Student: The target is a Bradyrhizobium protein with a family 3 solute-binding domain. Its sequence is: MHFVIPKLLVTLLATAVYSSPAFAQAESRLLASIRKVGEVKVAIVSAPPYVVISPSGEATGYGVEIVNLALKGMGLPPMTPVLLAWGAQFPALQAHQVDFVASGQHYTEVHCKVAVYSGPYFVQQSGLYVLPGNPKHLTGVAQIAQNPDIKLAIVAGGSYEPEALRQGVKTEQLVRVPDIQAGAVTVTGGRSEALLLGQVAIPHPEQKGLDFVLDKQSPVYGYGAIFRKEDVSFRDAFNEQLNLLRSNGIMKELLEKSWKEGFEYTRDFNWDLLSKLTKAGDMVPGCE

The starting design, an 84-residue minibinder, is: RKKIKLREFFSSMTKESFESLLEYFEAKFEEMGINPEDYDFDEEIVKEFLENVNIEEFNRQADNPRFYVLMYYIAKYMLKERRE

Co-folded model of the target and the binder:
Amino acid sequence: MHFVIPKLLVTLLATAVYSSPAFAQAESRLLASIRKVGEVKVAIVSAPPYVVISPSGEATGYGVEIVNLALKGMGLPPMTPVLLAWGAQFPALQAHQVDFVASGQHYTEVHCKVAVYSGPYFVQQSGLYVLPGNPKHLTGVAQIAQNPDIKLAIVAGGSYEPEALRQGVKTEQLVRVPDIQAGAVTVTGGRSEALLLGQVAIPHPEQKGLDFVLDKQSPVYGYGAIFRKEDVSFRDAFNEQLNLLRSNGIMKELLEKSWKEGFEYTRDFNWDLLSKLTKAGDMVPGCE
Amino acid sequence: RKKIKLREFFSSMTKESFESLLEYFEAKFEEMGINPEDYDFDEEIVKEFLENVNIEEFNRQADNPRFYVLMYYIAKYMLKERRE
């Protein structure tokens, strides 16, 4: 093969651009602030098994481990976790009470308008929790939209109701419930034929009298860290560490450790996507 | 002491950060189908909330649509204060 020079030049150019003296000399204010303070404050929330908060306040799980490895690759200490409810995280970011958010919020157009993201470090689709054996032979939201006699349970105030309506499910088909447990009971009790949730929302669904049917037409929801728009240089450096973890197999190893908590059926799908997704714009066009 | 007031919590935000926060809440209201004018938050209520409510109560209520609307009016009030 006699085209080594073009490949080496492209590799050197890409490496030089990323690690160039000019880029390194233009360190973000966030990186400088973190180095001065000696800690990285990261907003998180309990989301087992991805983020697990102990009674003593220690944070563990895949979402904590992958972020801490990326920080280590940047020469930074592990995160100082700041526990905040979902709705408080963006205000805290803008108030500089945290350096970034890594709570596992999926990419949204709303956040893309006002923030920048890392590339994803996990993904999921949604699907249907149904009676064992799937007696109605349900396949997803689009099929339910075409069958007006099928009732679909939706947790009120969640993100799945807008998606169901967008796909043509009628409001008369929706059974709105206050939480996941109430939704599960509507299915086992026969008030609805399905409960629409993310594929990891009810671990071990057979223990609750349910089966899960993946909706293959579901959007893929991506999850990454959230940064202020002025901190894009820090985000880029963080994202390059995620890309290294993606390419060297460590991200896969960490995901495999987390999949034992009832996520086995998502294992190969998640990795097939994550191995190819390097930026938020791969998931939501226009997101940085 | 593990409780800080909302005024202290927001004390480090810049004008640009409050403008970004307003844009965020306006987009959230459109997504949620909420008209913030349907909520009766006048300036005196906003001041009372800033001075007397701690971040832990906000954190507990942060997924409640009423508290999104309150935070919107807090951001508007804080932005007005910075101009003065």

Where do they meet?

Tutor: At a largely helical site. The target's Phe90, Pro91, Val110 and Val114 offer nonpolar surface, alongside polar Gln94, His96 and Glu230. The binder's second helix supplies much of the contact, helped by Phe9 on helix 1 and by Phe58 and Asn59 on helix 4. All structures and outcomes here are computed rather than measured. Residues I number from 83 upward are the target's, and the rest are the binder's.

Student: What does S12I do?

Tutor: It comes out behind in the prediction. Ser12, in a loop, hydrogen-bonds to the backbone of target Ala95. Isoleucine rests against Ala95 and His96 but has no hydroxyl, and that packing seems a poor exchange for the bond.

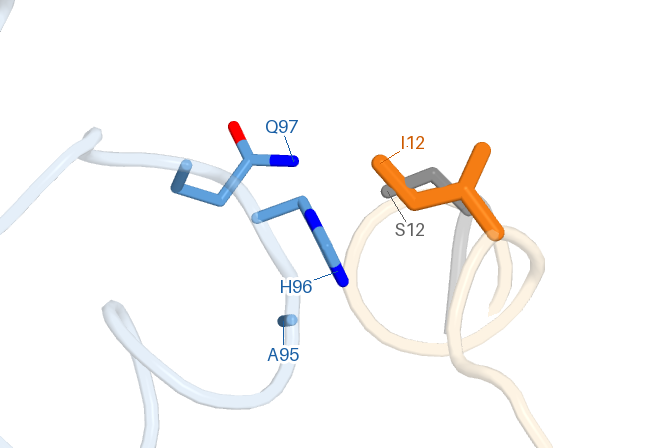
S12I near target Ala95, His96 and Gln97, with the old side chain gray, the new one orange and target residues blue. In every panel, a dashed line is a polar contact in that particular model; a bond that most other predictions lack is treated as absent in the text.

Student: And L21M+Y24F?

Tutor: Predicted affinity falls sharply, and the binder has no reliable placement. On helix 2, Leu21 covers target Phe90 and Pro91, while Tyr24 touches Phe90, Val110, His111 and Val114. Both substitutions are conservative, so leucine's shape or tyrosine's hydroxyl may matter, but this variant cannot say which.

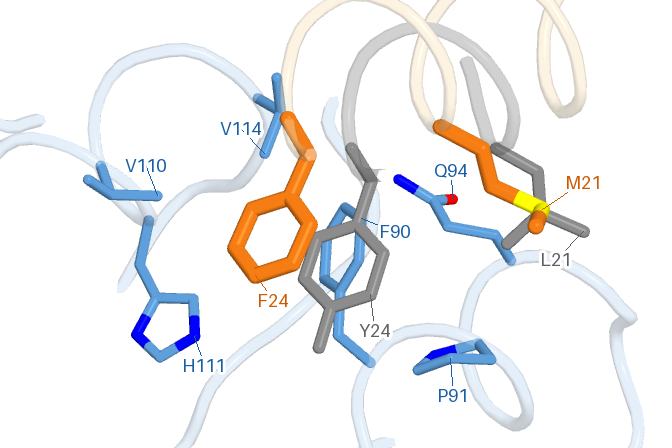
L21M+Y24F with target Phe90, Pro91, Val110, His111 and Val114.

Student: What about L21Q+E23D+Y24R?

Tutor: It comes out far behind in the prediction, again without a trustworthy pose. Polar and charged groups replace the side chains covering target Phe90, and Glu23, beside Val114, is shortened. Burying such groups is probably costly. The start remains the working design.

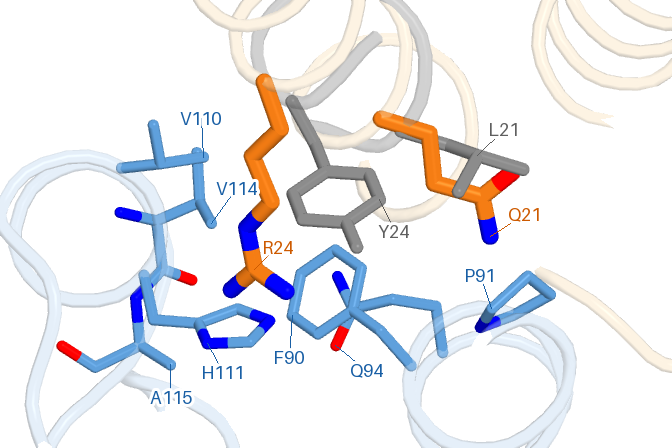
L21Q and Y24R, laid onto the earlier pose, near target Phe90, Pro91, His111 and Val114.

Student: How does E23I fare?

Tutor: Predicted affinity rises, and this becomes the working design. Ile23 meets target Val114 as glutamate does, but a branched hydrocarbon plausibly suits valine better. Binder Ser20 also gives up its hydrogen bond to Gln94 and contacts Val114, which Tyr24 no longer touches.

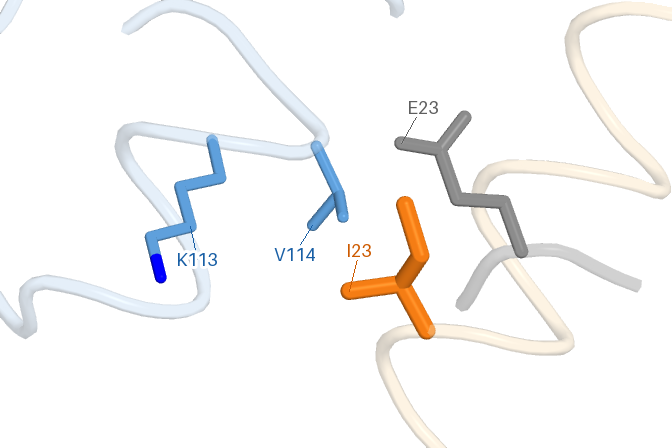
E23I beside target Lys113 and Val114.

Student: What happens with S17N?

Tutor: It comes out ahead in the prediction and is kept. Ser17, on helix 2, simply lies against target Gln94. Asn17 hydrogen-bonds to Gln94 through its own backbone and also bonds to Glu230. The longer amide seems well suited to reaching this polar patch.

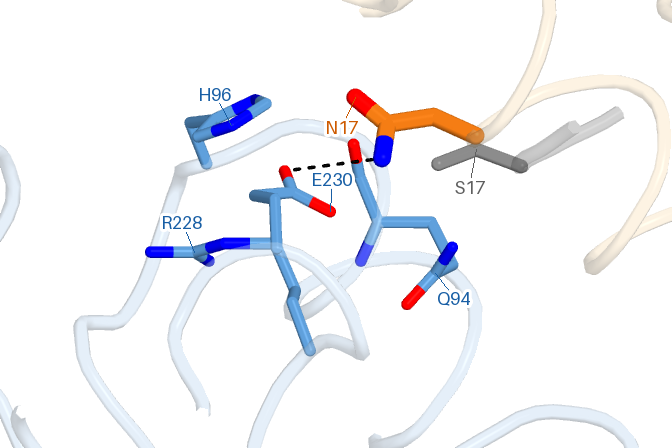
S17N among target Gln94, His96, Arg228 and Glu230.

Student: And S20N+I55V?

Tutor: Predicted affinity rises, so both join the working design. Position 20 touches target Val114 before and after, and position 55, on helix 4, has no lasting target contact either way. Binder Asp63 gains a hydrogen bond to the Gly87 backbone, but the contacts do not reveal which substitution helps.

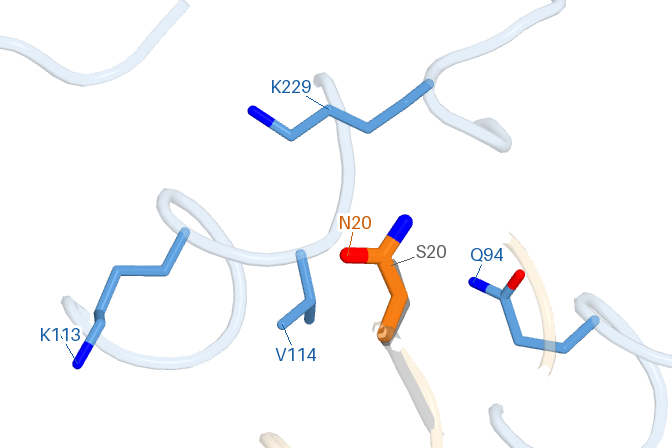
S20N near target Gln94, Lys113, Val114 and Lys229.

Student: What does F9K+F25L+F58Y do?

Tutor: It lands far behind in the prediction. Phe9 spans target Pro91, Ala92, Ala95 and Gln97, whereas lysine keeps only Gln97. Leu25 loses phenylalanine's contact with Pro91, and Tyr58 loses Ala88 and Pro91. Ser12's hydrogen bond goes too, though Phe10 picks up Ala95. The likely cause is the dismantling of an aromatic cluster around Pro91.

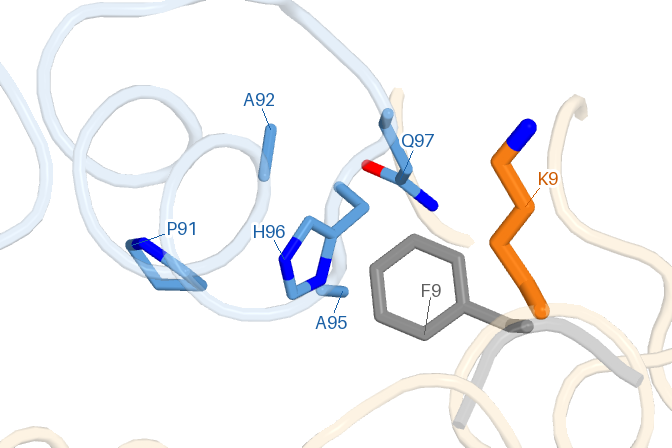
F9K with target Pro91, Ala92, Ala95 and Gln97.

Student: How about N17L+Y24Q+D63H?

Tutor: Predicted affinity falls steeply, leaving no dependable pose. Leucine cannot make Asn17's side-chain bonds in the Gln94 and Glu230 patch, glutamine lacks the ring Tyr24 sets against Phe90 and His111, and histidine replaces the loop aspartate that bonds to Gly87. Any of these could contribute.

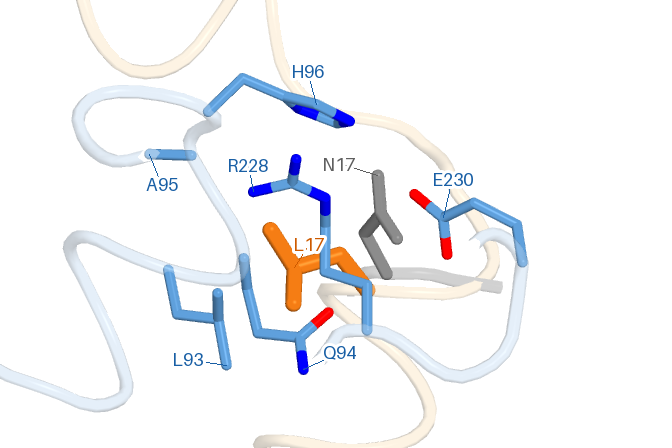
N17L, laid onto the earlier pose, near target Gln94, His96 and Glu230.

Student: And F9D+L21E+A27G?

Tutor: This variant comes out far behind in the prediction and cannot be placed with confidence. Two hydrophobic side chains around target Pro91 become carboxylates, which probably resist burial. Glycine also removes the Ala27 methyl that touches Val110, and may loosen helix 2.

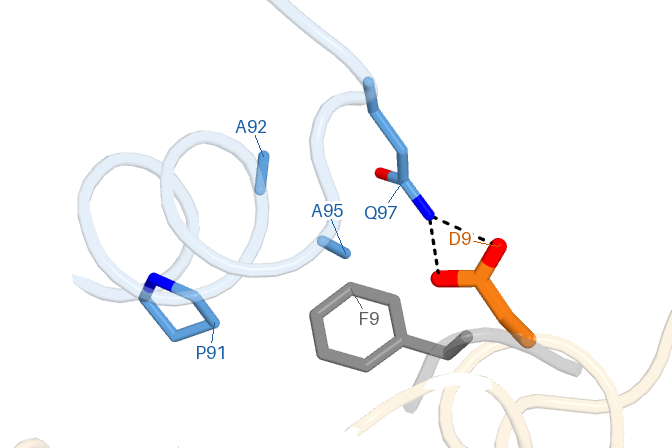
F9D beside target Pro91, Ala92, Ala95 and Gln97.

Student: What comes of R1L+M13A+M32R?

Tutor: Predicted affinity rises, and all three carry forward. Leu1 reaches target Leu84, where arginine has no steady contact. In the loop, Met13 lies against Gln94 and Ala95, which alanine only grazes. Arg32, on helix 2, newly brushes Gly157. Meanwhile Phe10 settles onto Pro91 and Ala95, Phe9's backbone bonds to Gln97, and Ser12 loses its bond. A smaller residue 13 may let helix 1 sit closer, but no substitution can be credited alone.

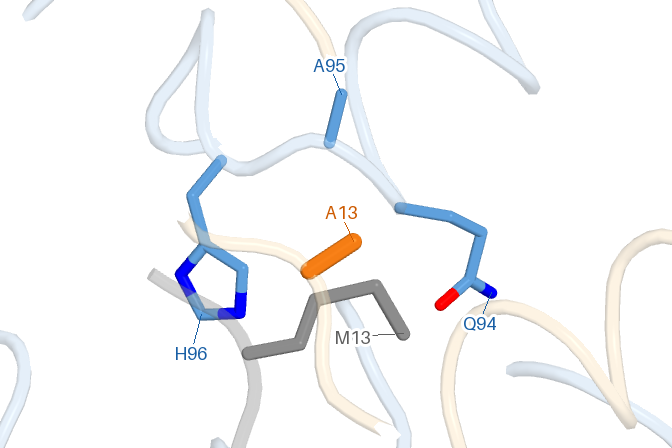
M13A near target Gln94, Ala95 and His96.

Student: What about A13F?

Tutor: There is a large fall in predicted affinity. Phe13 gains real contact with target Pro91, Gln94 and Ala95, and a few contacts appear elsewhere. However, Phe10 loses Pro91, and Phe9 loses Ala92 and its bond to Gln97. The new ring appears to displace better-placed neighbours.

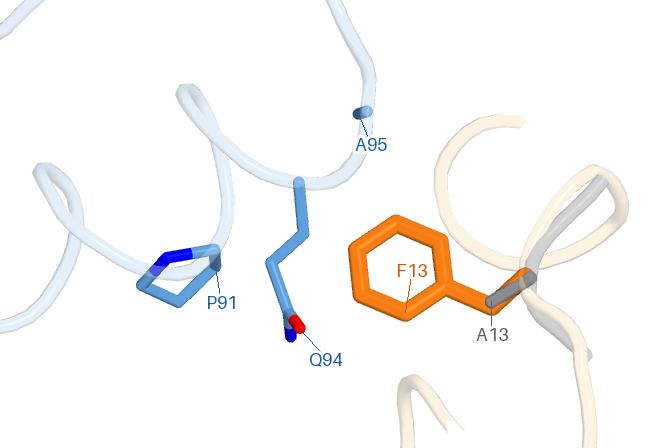
A13F with target Pro91, Gln94 and Ala95, the old binder laid onto the new pose.

Student: And N59D?

Tutor: The prediction is about level, so Asn59 stays. Both residues lie against target Leu84 and hydrogen-bond to the Ala85 backbone, suggesting that their shared shape matters more than charge here.

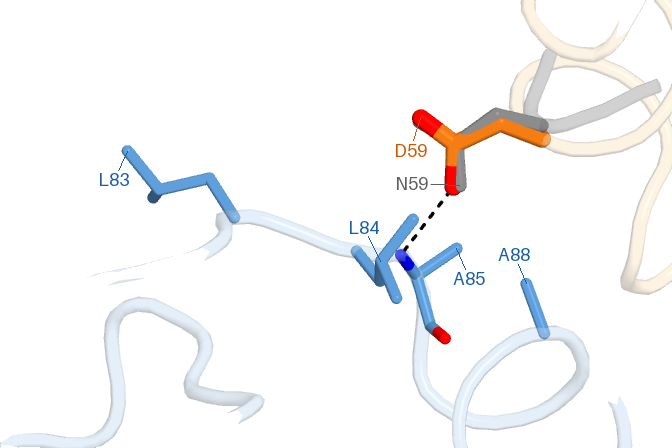
N59D with target Leu83, Leu84, Ala85 and Ala88, the old binder laid onto the new pose.

Student: How does N17Y+R32N do?

Tutor: It comes out far behind in the prediction, with no credible pose. Asn17 now bonds to target Gln94, His96 and Glu230, while Arg32 hardly reaches Gly157. A bulky ring disrupting that network is the likelier explanation, though the two changes are not separated.

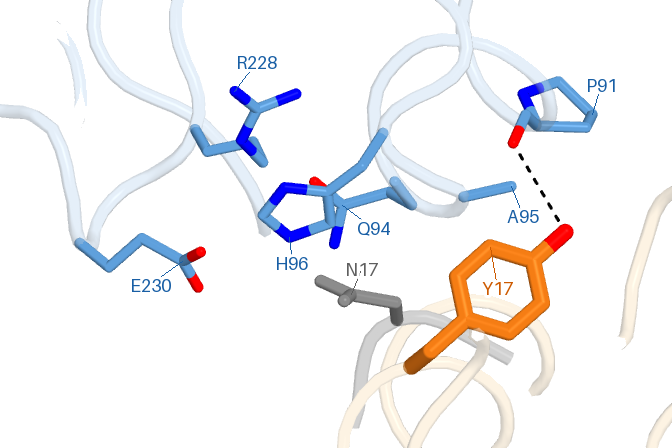
N17Y among target Gln94, His96, Arg228 and Glu230.

Student: What does N20H change?

Tutor: Predicted affinity is essentially unchanged, and Asn20 stays. Histidine keeps the contact with target Val114 and adds Lys229, while binder Phe25 loses Pro91. This position seems to have room for a larger polar residue.

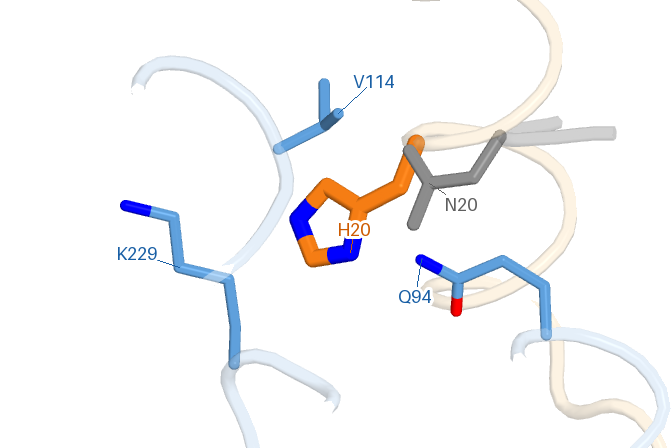
N20H beside target Gln94, Val114 and Lys229.

Student: And A13T+A62Y?

Tutor: It roughly ties in the prediction and is not adopted. Thr13 adds a hydrogen bond to the backbone of target Gln94. Ala62, on helix 4, fits against Gly87 and Ala88, whereas tyrosine finds no stable contact. Gains and losses may cancel.

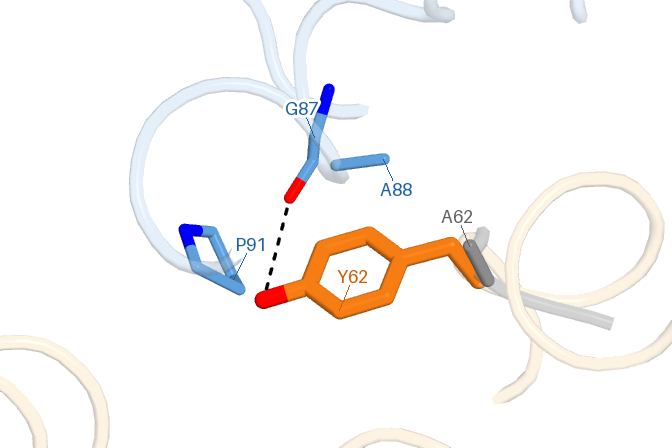
A62Y with target Gly87, Ala88 and Pro91, the old binder laid onto the new pose.

Student: What about Y24S+A62D?

Tutor: Predicted affinity holds about steady, so the working design stands. Ser24 still touches target Phe90 and replaces tyrosine's packing against His111 with a hydrogen bond. Asp62 trades alanine's contacts for Ala85 and a bond to the Gly87 backbone. A ring at 24 is therefore dispensable, at least alongside Asp62.

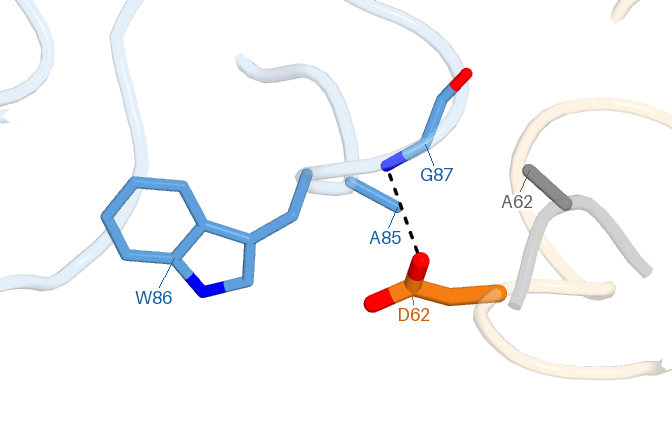
A62D with target Ala85, Trp86 and Gly87, the old binder laid onto the new pose.

Student: Which design is best overall?

Tutor: The one carrying R1L+M13A+S17N+S20N+E23I+M32R+I55V. It comes out far ahead of the start in the prediction, with a confidently modelled interface. Its sequence is: LKKIKLREFFSSATKENFENLLIYFEAKFEERGINPEDYDFDEEIVKEFLENVNVEEFNRQADNPRFYVLMYYIAKYMLKERRE

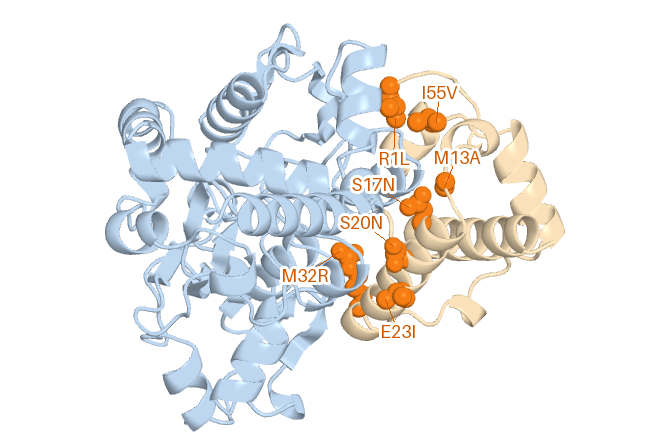
The final complex, with the target pale blue, the binder pale orange and side chains that differ from the start as orange spheres.

Student: So what does this target want from a binder?

Tutor: The predictions favor a hydrophobic core around target Phe90, Pro91 and the nearby alanines, supplied by binder Phe9, Phe10, Leu21, Phe25 and Phe58. Beside it, they favor nonpolar Ile23 against Val114 and the Asn17 amide among Gln94, His96 and Glu230, the two gains traced to single substitutions. Ala27 and Leu1 extend the packing to Val110 and Leu84, while short polar side chains at 59 and 63 bond to the target's backbone.

Positions 20 and 62 tolerate variety, and 24 accepts tyrosine or, in one combination, serine facing His111. The predictions argue against a bulky ring at 13 and isoleucine at 12. On the weaker evidence of combined substitutions, they also disfavor charge at 9 or 21 and leucine or tyrosine at 17.